The surface that this nanobody covered on its target, a bacterial KTSC domain-containing protein, was a compact patch of helix and connecting loop, where exposed leucines lay among charged and polar side chains. All structures and effects on binding described here were computed, and are best taken as plausible estimates rather than measurements.

Target sequence: MRFEDVYFSKEDRYSIGLETDSGRYYISIPVSNGLVDYEEYYAIDTEQYKLFLGNKSAAIPFVEACRRHEHDDLLIQKPGTNRGTPV

Starting nanobody: QVQLVESGGGMVQPGGSLRLSCAASGFTFSDSFMSWVRRAPGKGPEWVSTISSEKSTPYYADSVKGRFTISRDNAKNTLYLQMNSLKPEDTALYYCARLDFLYPQGDDFDHWGQGTQVTVSS

Computed backbone of the complex, before any changes:
Amino acid sequence: MRFEDVYFSKEDRYSIGLETDSGRYYISIPVSNGLVDYEEYYAIDTEQYKLFLGNKSAAIPFVEACRRHEHDDLLIQKPGTNRGTPV
Amino acid sequence: QVQLVESGGGMVQPGGSLRLSCAASGFTFSDSFMSWVRRAPGKGPEWVSTISSEKSTPYYADSVKGRFTISRDNAKNTLYLQMNSLKPEDTALYYCARLDFLYPQGDDFDHWGQGTQVTVSS
Repeated sequence: MRFEDVYFSKEDRYSIGLETDSGRYYISIPVSNGLVDYEEYYAIDTEQYKLFLGNKSAAIPFVEACRRHEHDDLLIQKPGTNRGTPV
Repeated sequence: QVQLVESGGGMVQPGGSLRLSCAASGFTFSDSFMSWVRRAPGKGPEWVSTISSEKSTPYYADSVKGRFTISRDNAKNTLYLQMNSLKPEDTALYYCARLDFLYPQGDDFDHWGQGTQVTVSS
């Protein structure tokens, strides 16, 4: 897998990009489990990709739902046994 | 040249309804994501709703979900916003906007109308 960010929001701590091996678009958030920091990647469709790139007000509720684990079915990489919390 | 002209604003009592229209010209309307954005007195712009181009998929801010309906008529190059169950908090100048995702720097709309005033008061 090769995750390539197209956009980074410093203020709201999320990224939008393309997983280049599969061609899947994503939103990602930083997480930490106290030992390592890593990204959780959530698959989004083409319309969501365009919407979120052009409108952070639309993206922020989706990102917040990801932080609440409300989009775990969209995770490109399944969480391990020591899953981090959003940072 | 790109033009967006909003209409349908007015004065209504709380609980009332209004339907806004936006006439678009100067671009391929059917290829564009179209949005409604509002500006209340003393506040910055607030995104209300967006409708996608291909599937006409509607997206809403939480503050208007269940009360507002965005739609489009690509044959008439017209964007609509049906506003029901209006509240005093909905009082604002409402803008039609074309979404820009070629320069992803946040809430970037590359073209705006002049707006139509919606006033909700007793």

Residues are numbered sequentially along each chain, with no antibody scheme. At the start, the binder's CDR2 gathered around target Glu47, while Phe33 of CDR1 lay across target Glu47, Lys50 and Leu51. Framework Trp47 covered target Asn55, Ser57 and Ala58, and CDR3 ran along the target from Lys50 to Ser57. Each variant made one substitution in the current lead, initially this starting nanobody.

Phe101 to His, in CDR3, was classed by prediction as affinity-reducing. The phenylalanine had rested against target Lys50, whereas the histidine variant could not be placed reliably. A smaller, more polar ring probably suited the hydrocarbon stem of the lysine less well.

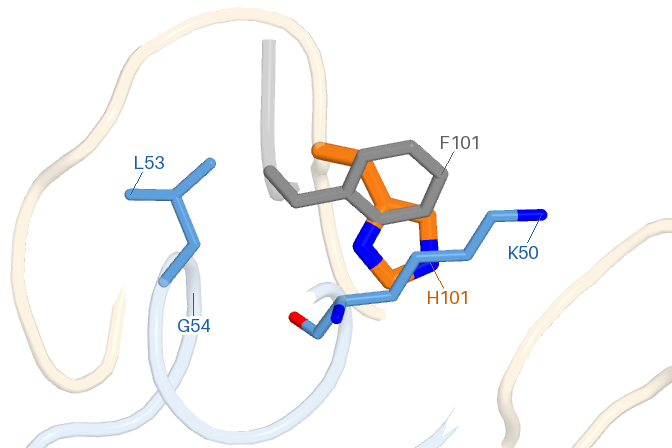
Phe101 to His beside target Lys50, Leu53 and Gly54, with the old side chain gray, the new one orange and target residues blue. These views use one predicted model apiece and draw its polar contacts as dashes; the text follows the consensus of the predictions, so the two can differ.

With Gly106 to Leu, also in CDR3, predicted affinity was lowered relative to the current lead. The glycine had only grazed target Tyr7 and the stretch from Leu53 to Lys56. Leucine left the binding geometry uncertain, perhaps because this loop accommodated a branched hydrophobic group poorly.

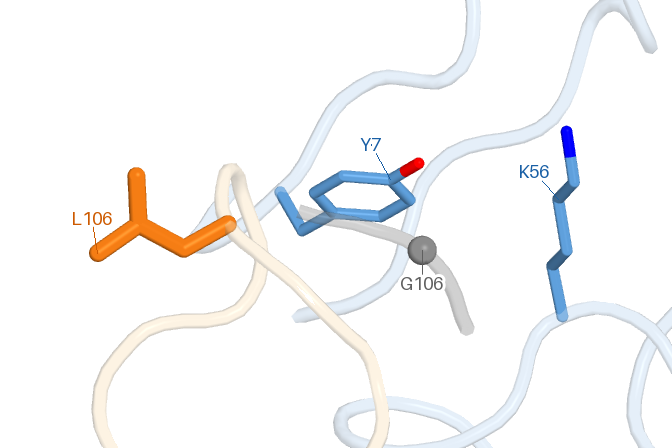
Gly106 to Leu, laid onto the earlier design's pose, with target Tyr7 and Lys56.

The Pro104 to Val variant fell far short of the current lead in modelled binding. The CDR3 proline had sat against target Leu53, and no dependable arrangement emerged with valine. Either the ring's shape or its restraint on the backbone may have mattered in this version of the loop.

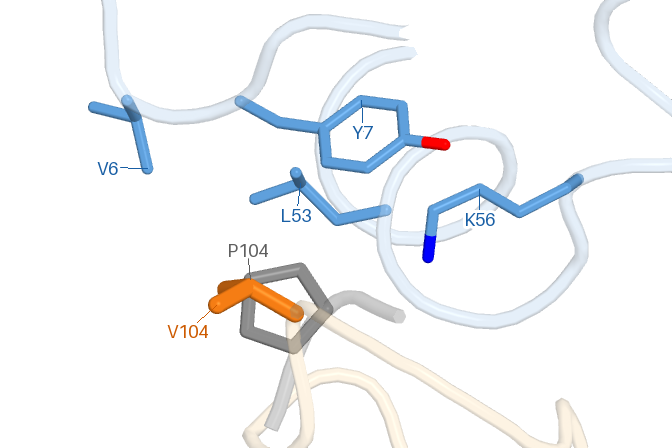
Pro104 to Val with target Val6, Tyr7, Leu53 and Lys56.

Gln105 to Gly was flagged as a possible gain in predicted affinity. The glutamine had scarcely reached target Tyr7 and Leu53, but the glycine formed a main-chain hydrogen bond with the backbone of Leu53, presumably because its flexibility let CDR3 settle closer.

Elsewhere, binder Trp47 and Thr50 gained hydrogen bonds to target Asn55, and the backbone of binder Glu54 gained one to target Glu47. Binder Thr57 lost its bond to Glu47, and some packing on target Leu51 and Lys56 was given up. This variant became the current lead.

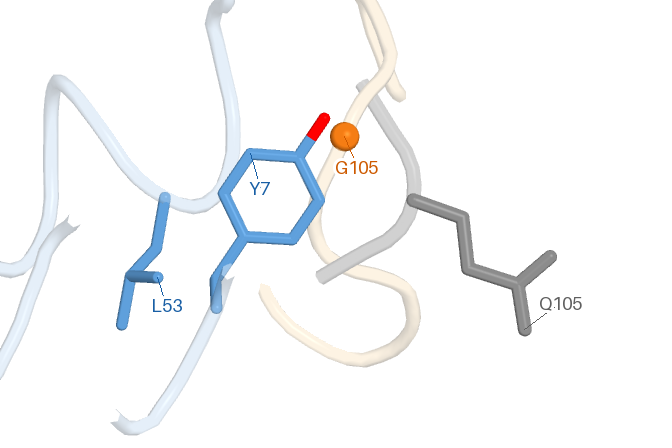
Gln105 to Gly with target Tyr7 and Leu53.

For Glu54 to Arg, in CDR2, binding was expected to fall. The glutamate had lain near the like charge of target Glu47, so a reversal might have seemed attractive, but its backbone had also hydrogen-bonded to that residue. Arginine made only glancing contact, and binder Trp47 and Asp107 lost their bonds to target Asn55. These losses apparently outweighed any relief of repulsion and the return of the Thr57 bond.

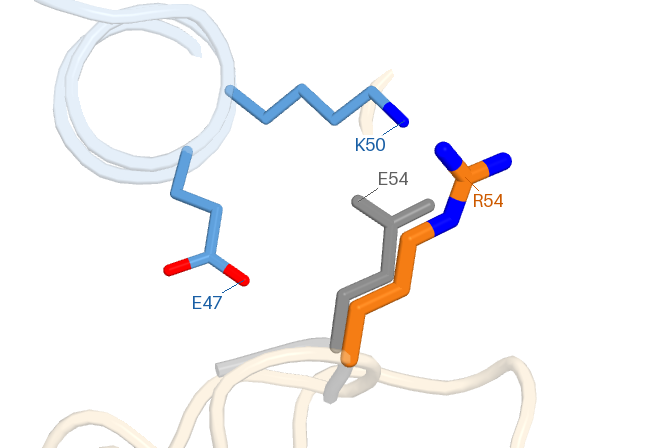
Glu54 to Arg with target Glu47 and Lys50.

Following Asp108 to Asn, in CDR3, the complex showed greatly improved binding in the prediction. Both residues made the same backbone hydrogen bond with target Gly54, and binder Leu99 regained its packing on target Leu51. So small a change in contacts hardly explained the size of the effect, although removing a negative charge near the interface may have eased the cost of shedding water. The substitution joined Gly105 in the current lead.

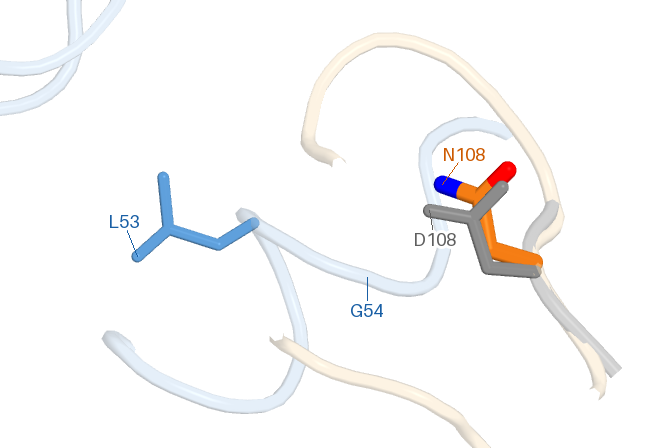
Asp108 to Asn with target Leu53 and Gly54.

Phe101 to Gln was computed to be affinity-reducing. Packing against target Lys50 dwindled to a marginal touch, and a regained bond from binder Thr57 to target Glu47 did not compensate. Together with the histidine result, this suggested a preference for a broad nonpolar face at this position.

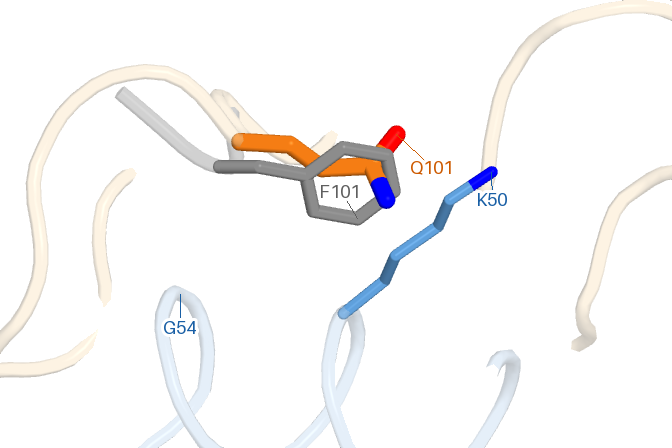
Phe101 to Gln with target Lys50 and Gly54.

With Tyr103 to Arg, predicted affinity was neither raised nor lowered, and the tyrosine was retained. It had brushed target Leu53, and arginine similarly skimmed Leu53 and Gly54. This CDR3 side chain seemed too peripheral to contribute much.

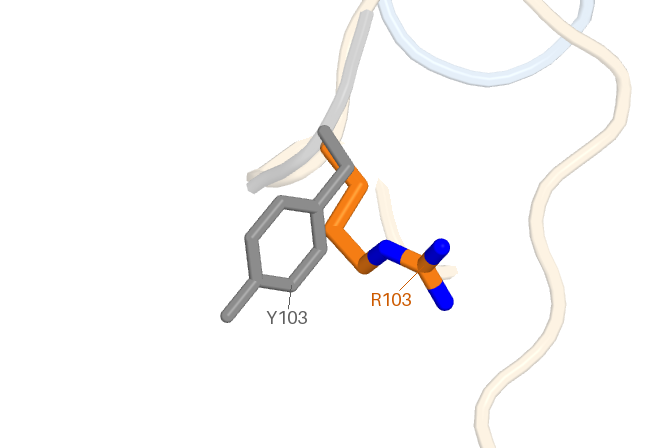
Tyr103 to Arg, with no target residue close enough to be drawn.

The Gly106 to Lys variant paralleled the current lead in modelled binding and was not carried forward. By now the backbone at position 106 was hydrogen-bonded to that of target Lys56, and lysine preserved the bond. In this background the position evidently had room for a long, flexible side chain.

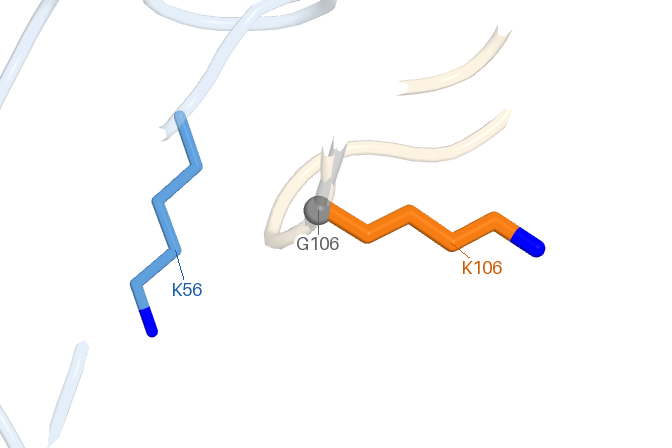
Gly106 to Lys with target Lys56.

Ser52 to Lys was flagged for a possible large loss of predicted affinity. The small CDR2 serine had both packed against target Glu47 and hydrogen-bonded to it, and with lysine the complex had no trustworthy geometry. Although its charge was complementary, lysine was probably too long for a place where a short hydroxyl side chain already reached the target.

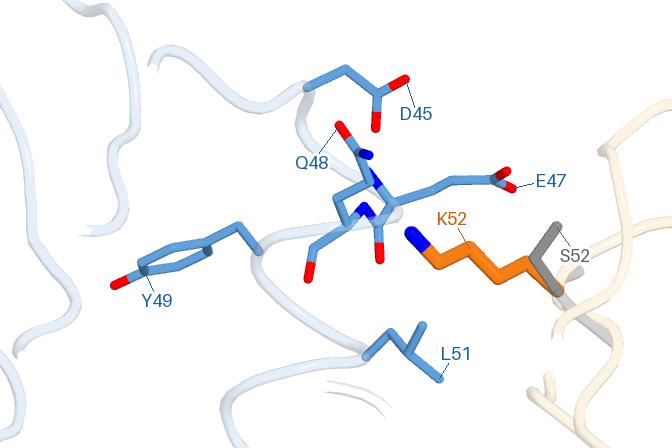
Ser52 to Lys, laid onto the earlier design's pose, with target Asp45, Glu47, Gln48, Tyr49 and Leu51.

For Pro104 to Ile, binding was expected to hold. Isoleucine lay against target Tyr7 and Leu53, as proline now did. New hydrogen bonds from CDR3 to the target backbone at Gly54 and Asn55 came with reduced packing by binder Phe33 and Leu99, and proline stayed in the lead. The ring was therefore dispensable here. Valine had been tried before the changes at 105 and 108, so the contrast could reflect the surrounding loop as much as the side chain.

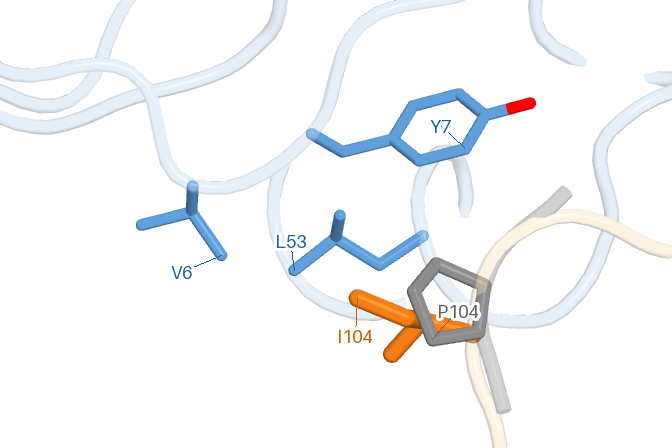
Pro104 to Ile with target Val6, Tyr7 and Leu53.

Following Asp107 to Tyr, predicted binding was severely impaired. This CDR3 aspartate had hydrogen-bonded to target Asn55 and Ser57 and to the backbone of Lys56 and Ser57. Tyrosine kept only a bond and packing with Ser57. Binder Trp47 and Thr50 also lost their bonds to Asn55, and Glu54 its bond to target Glu47. The compact carboxylate appeared to organize a network that a bulky phenol could not sustain.

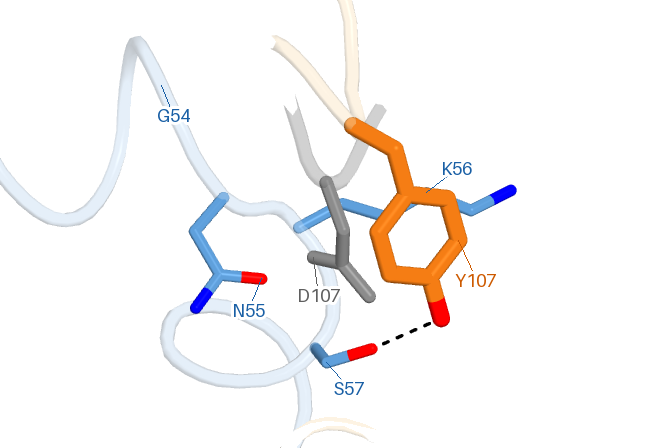
Asp107 to Tyr with target Gly54, Asn55, Lys56 and Ser57.

Phe33 to Trp was classed as affinity-reducing in the model. The larger ring covered the same target residues, Glu47, Lys50 and Leu51, but contacts around it shifted. Binder Thr57 and Tyr59 gained bonds to Glu47, and Glu54 traded its backbone bond to Glu47 for a salt bridge with Lys50. Binder Lys55 lost its salt bridge with target Asp45, and Leu99 came away from Leu51. The extra bulk may have displaced a better arrangement.

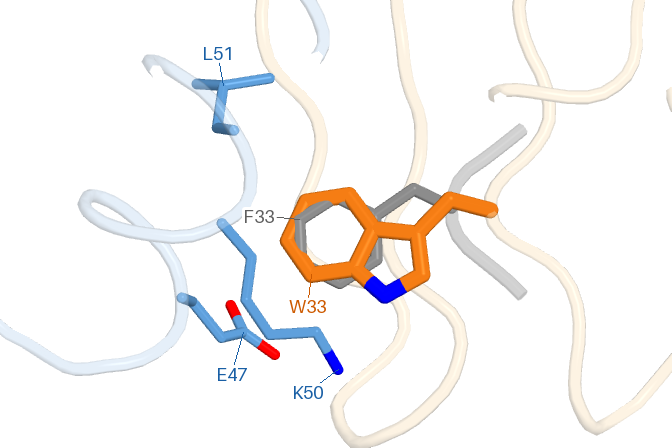
Phe33 to Trp with target Glu47, Lys50 and Leu51.

With Gly106 to Glu, computed affinity was lowered. The backbone bond with target Lys56 persisted, so the contacts offered no explanation. Since lysine had been tolerated in the same lead, added negative charge beside binder Asp107 was a possible cause.

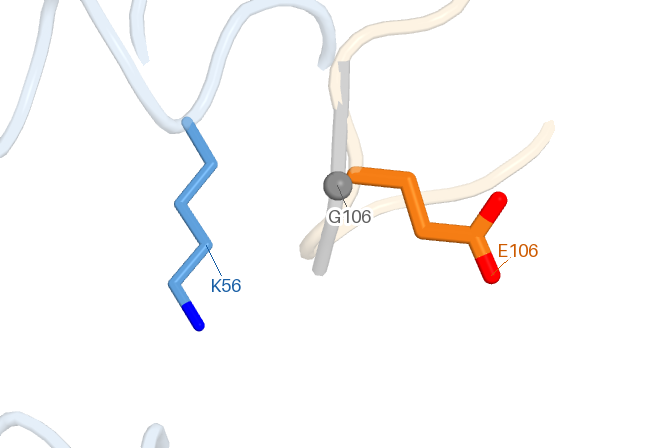
Gly106 to Glu with target Lys56.

The Ser52 to Thr variant outperformed the current lead in predicted binding. Threonine kept the hydrogen bond and packing with target Glu47, while neighbouring binder Ser53 gained bonds to that glutamate through both backbone and side chain. The added methyl group may have steadied CDR2 without sacrificing the hydroxyl. Thr52 was carried forward with Gly105 and Asn108.

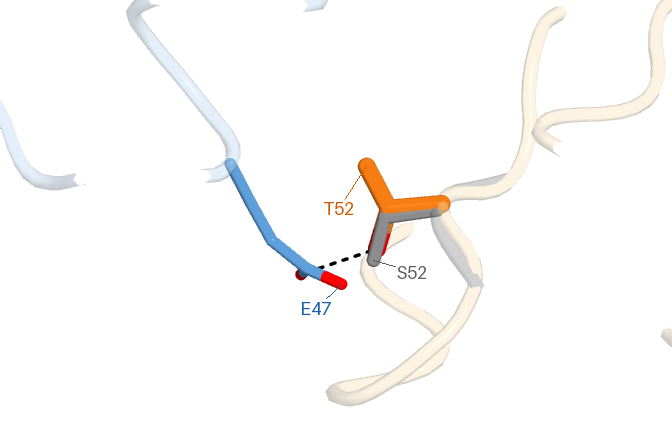
Ser52 to Thr with target Glu47.

Tyr103 to Arg, tried on this new lead, was flagged as probably neutral for predicted affinity and was not adopted. Once more, a faint contact with target Leu53 gave way to faint contacts with Leu53 and Gly54, consistent with a position at the rim of the interface.

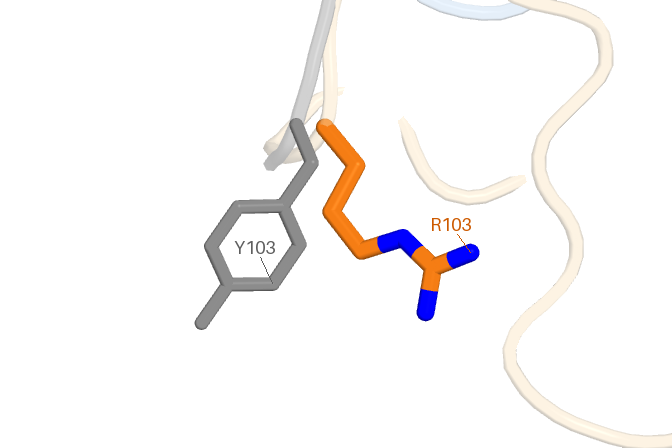
Tyr103 to Arg, with no target residue near enough to appear.

For Asp107 to His, binding was expected to fall steeply. Histidine lay against target Lys56 and Ser57 and still bonded to Ser57, but lost the bonds to Asn55 and the Lys56 backbone. As with tyrosine, binder Trp47 and Thr50 ceased to bond to Asn55, and this time Ser53 lost a bond to target Glu47. Aspartate is well suited to accepting hydrogen bonds from backbone amides at the start of a helix, which may be why neither ring could replace it.

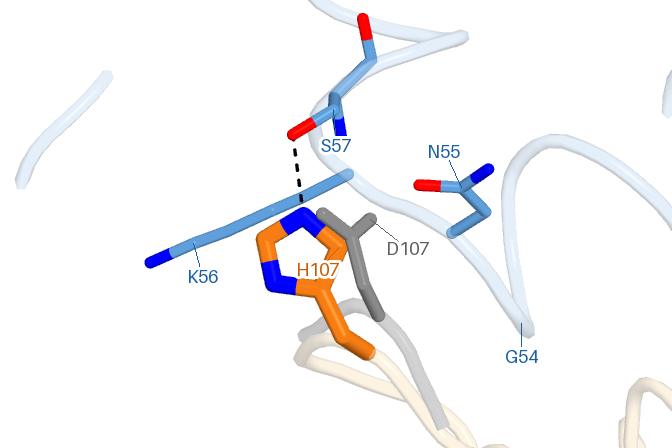
Asp107 to His with target Gly54, Asn55, Lys56 and Ser57.

Following Phe33 to Trp, now in the presence of Thr52, modelled binding was greatly impaired. The indole again covered target Glu47, Lys50 and Leu51, binder Thr57 and Tyr59 again bonded to Glu47, and binder Phe101 reached target Gly54. However, binder Ser53 and Glu54 lost their bonds to Glu47. The penalty was plausibly larger than before because there was a more developed CDR2 network to disturb.

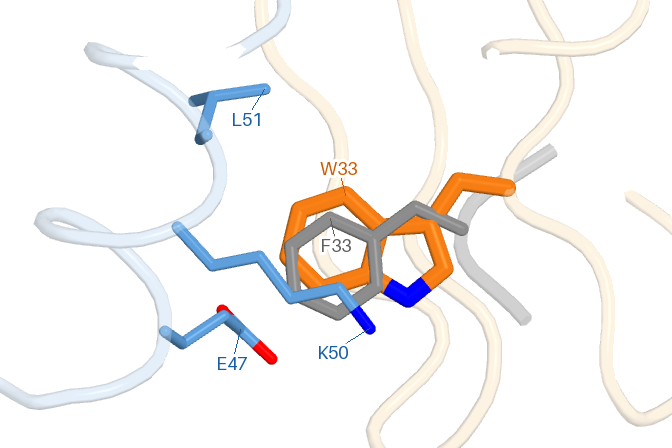
Phe33 to Trp beside target Glu47, Lys50 and Leu51.

The best design of the series combined Ser52 to Thr, Gln105 to Gly and Asp108 to Asn. It was predicted to bind far better than the start, and its interface was modelled with confidence.

Final nanobody: QVQLVESGGGMVQPGGSLRLSCAASGFTFSDSFMSWVRRAPGKGPEWVSTITSEKSTPYYADSVKGRFTISRDNAKNTLYLQMNSLKPEDTALYYCARLDFLYPGGDNFDHWGQGTQVTVSS

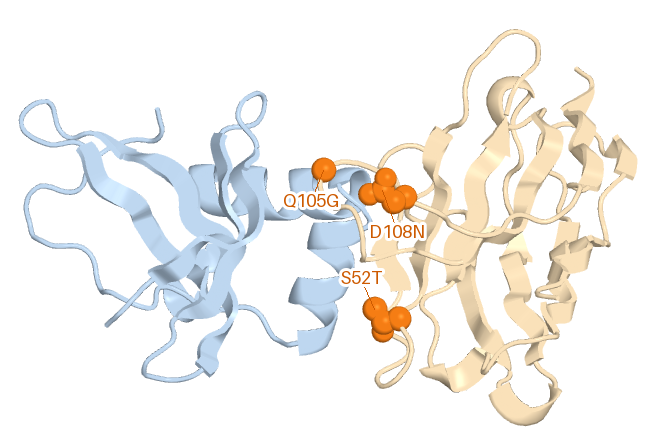
The whole final complex, with the target pale blue, the binder pale orange and the side chains that differ from the start as orange spheres.

Taken together, the predictions favored a binder with two polar anchors and nonpolar packing between them. At one anchor, CDR2 surrounded target Glu47 with backbone groups and small hydroxyl side chains, Thr52 and Ser53, while binder Lys55 paired with target Asp45. At the other, binder Asp107 held target Asn55 through Ser57, supported by Trp47 and Thr50. Between them, phenylalanines at binder positions 33 and 101, with Tyr59 and Leu99, covered target Lys50 and Leu51, and proline or isoleucine at 104 met target Tyr7 and Leu53. CDR3 also bonded to the target backbone through its own, and fared best with glycine at 105 and neutral asparagine at 108.

Arginine at 103 and lysine at 106 were tolerated without benefit. The predictions disfavored a larger ring at 33, a long side chain at 52, arginine at 54, polar replacements at 101, glutamate at 106 and rings at 107, as well as valine at 104 and leucine at 106 in the starting loop. On this surface, they rewarded close fit and intact hydrogen-bond networks more than the simple pairing of opposite charges.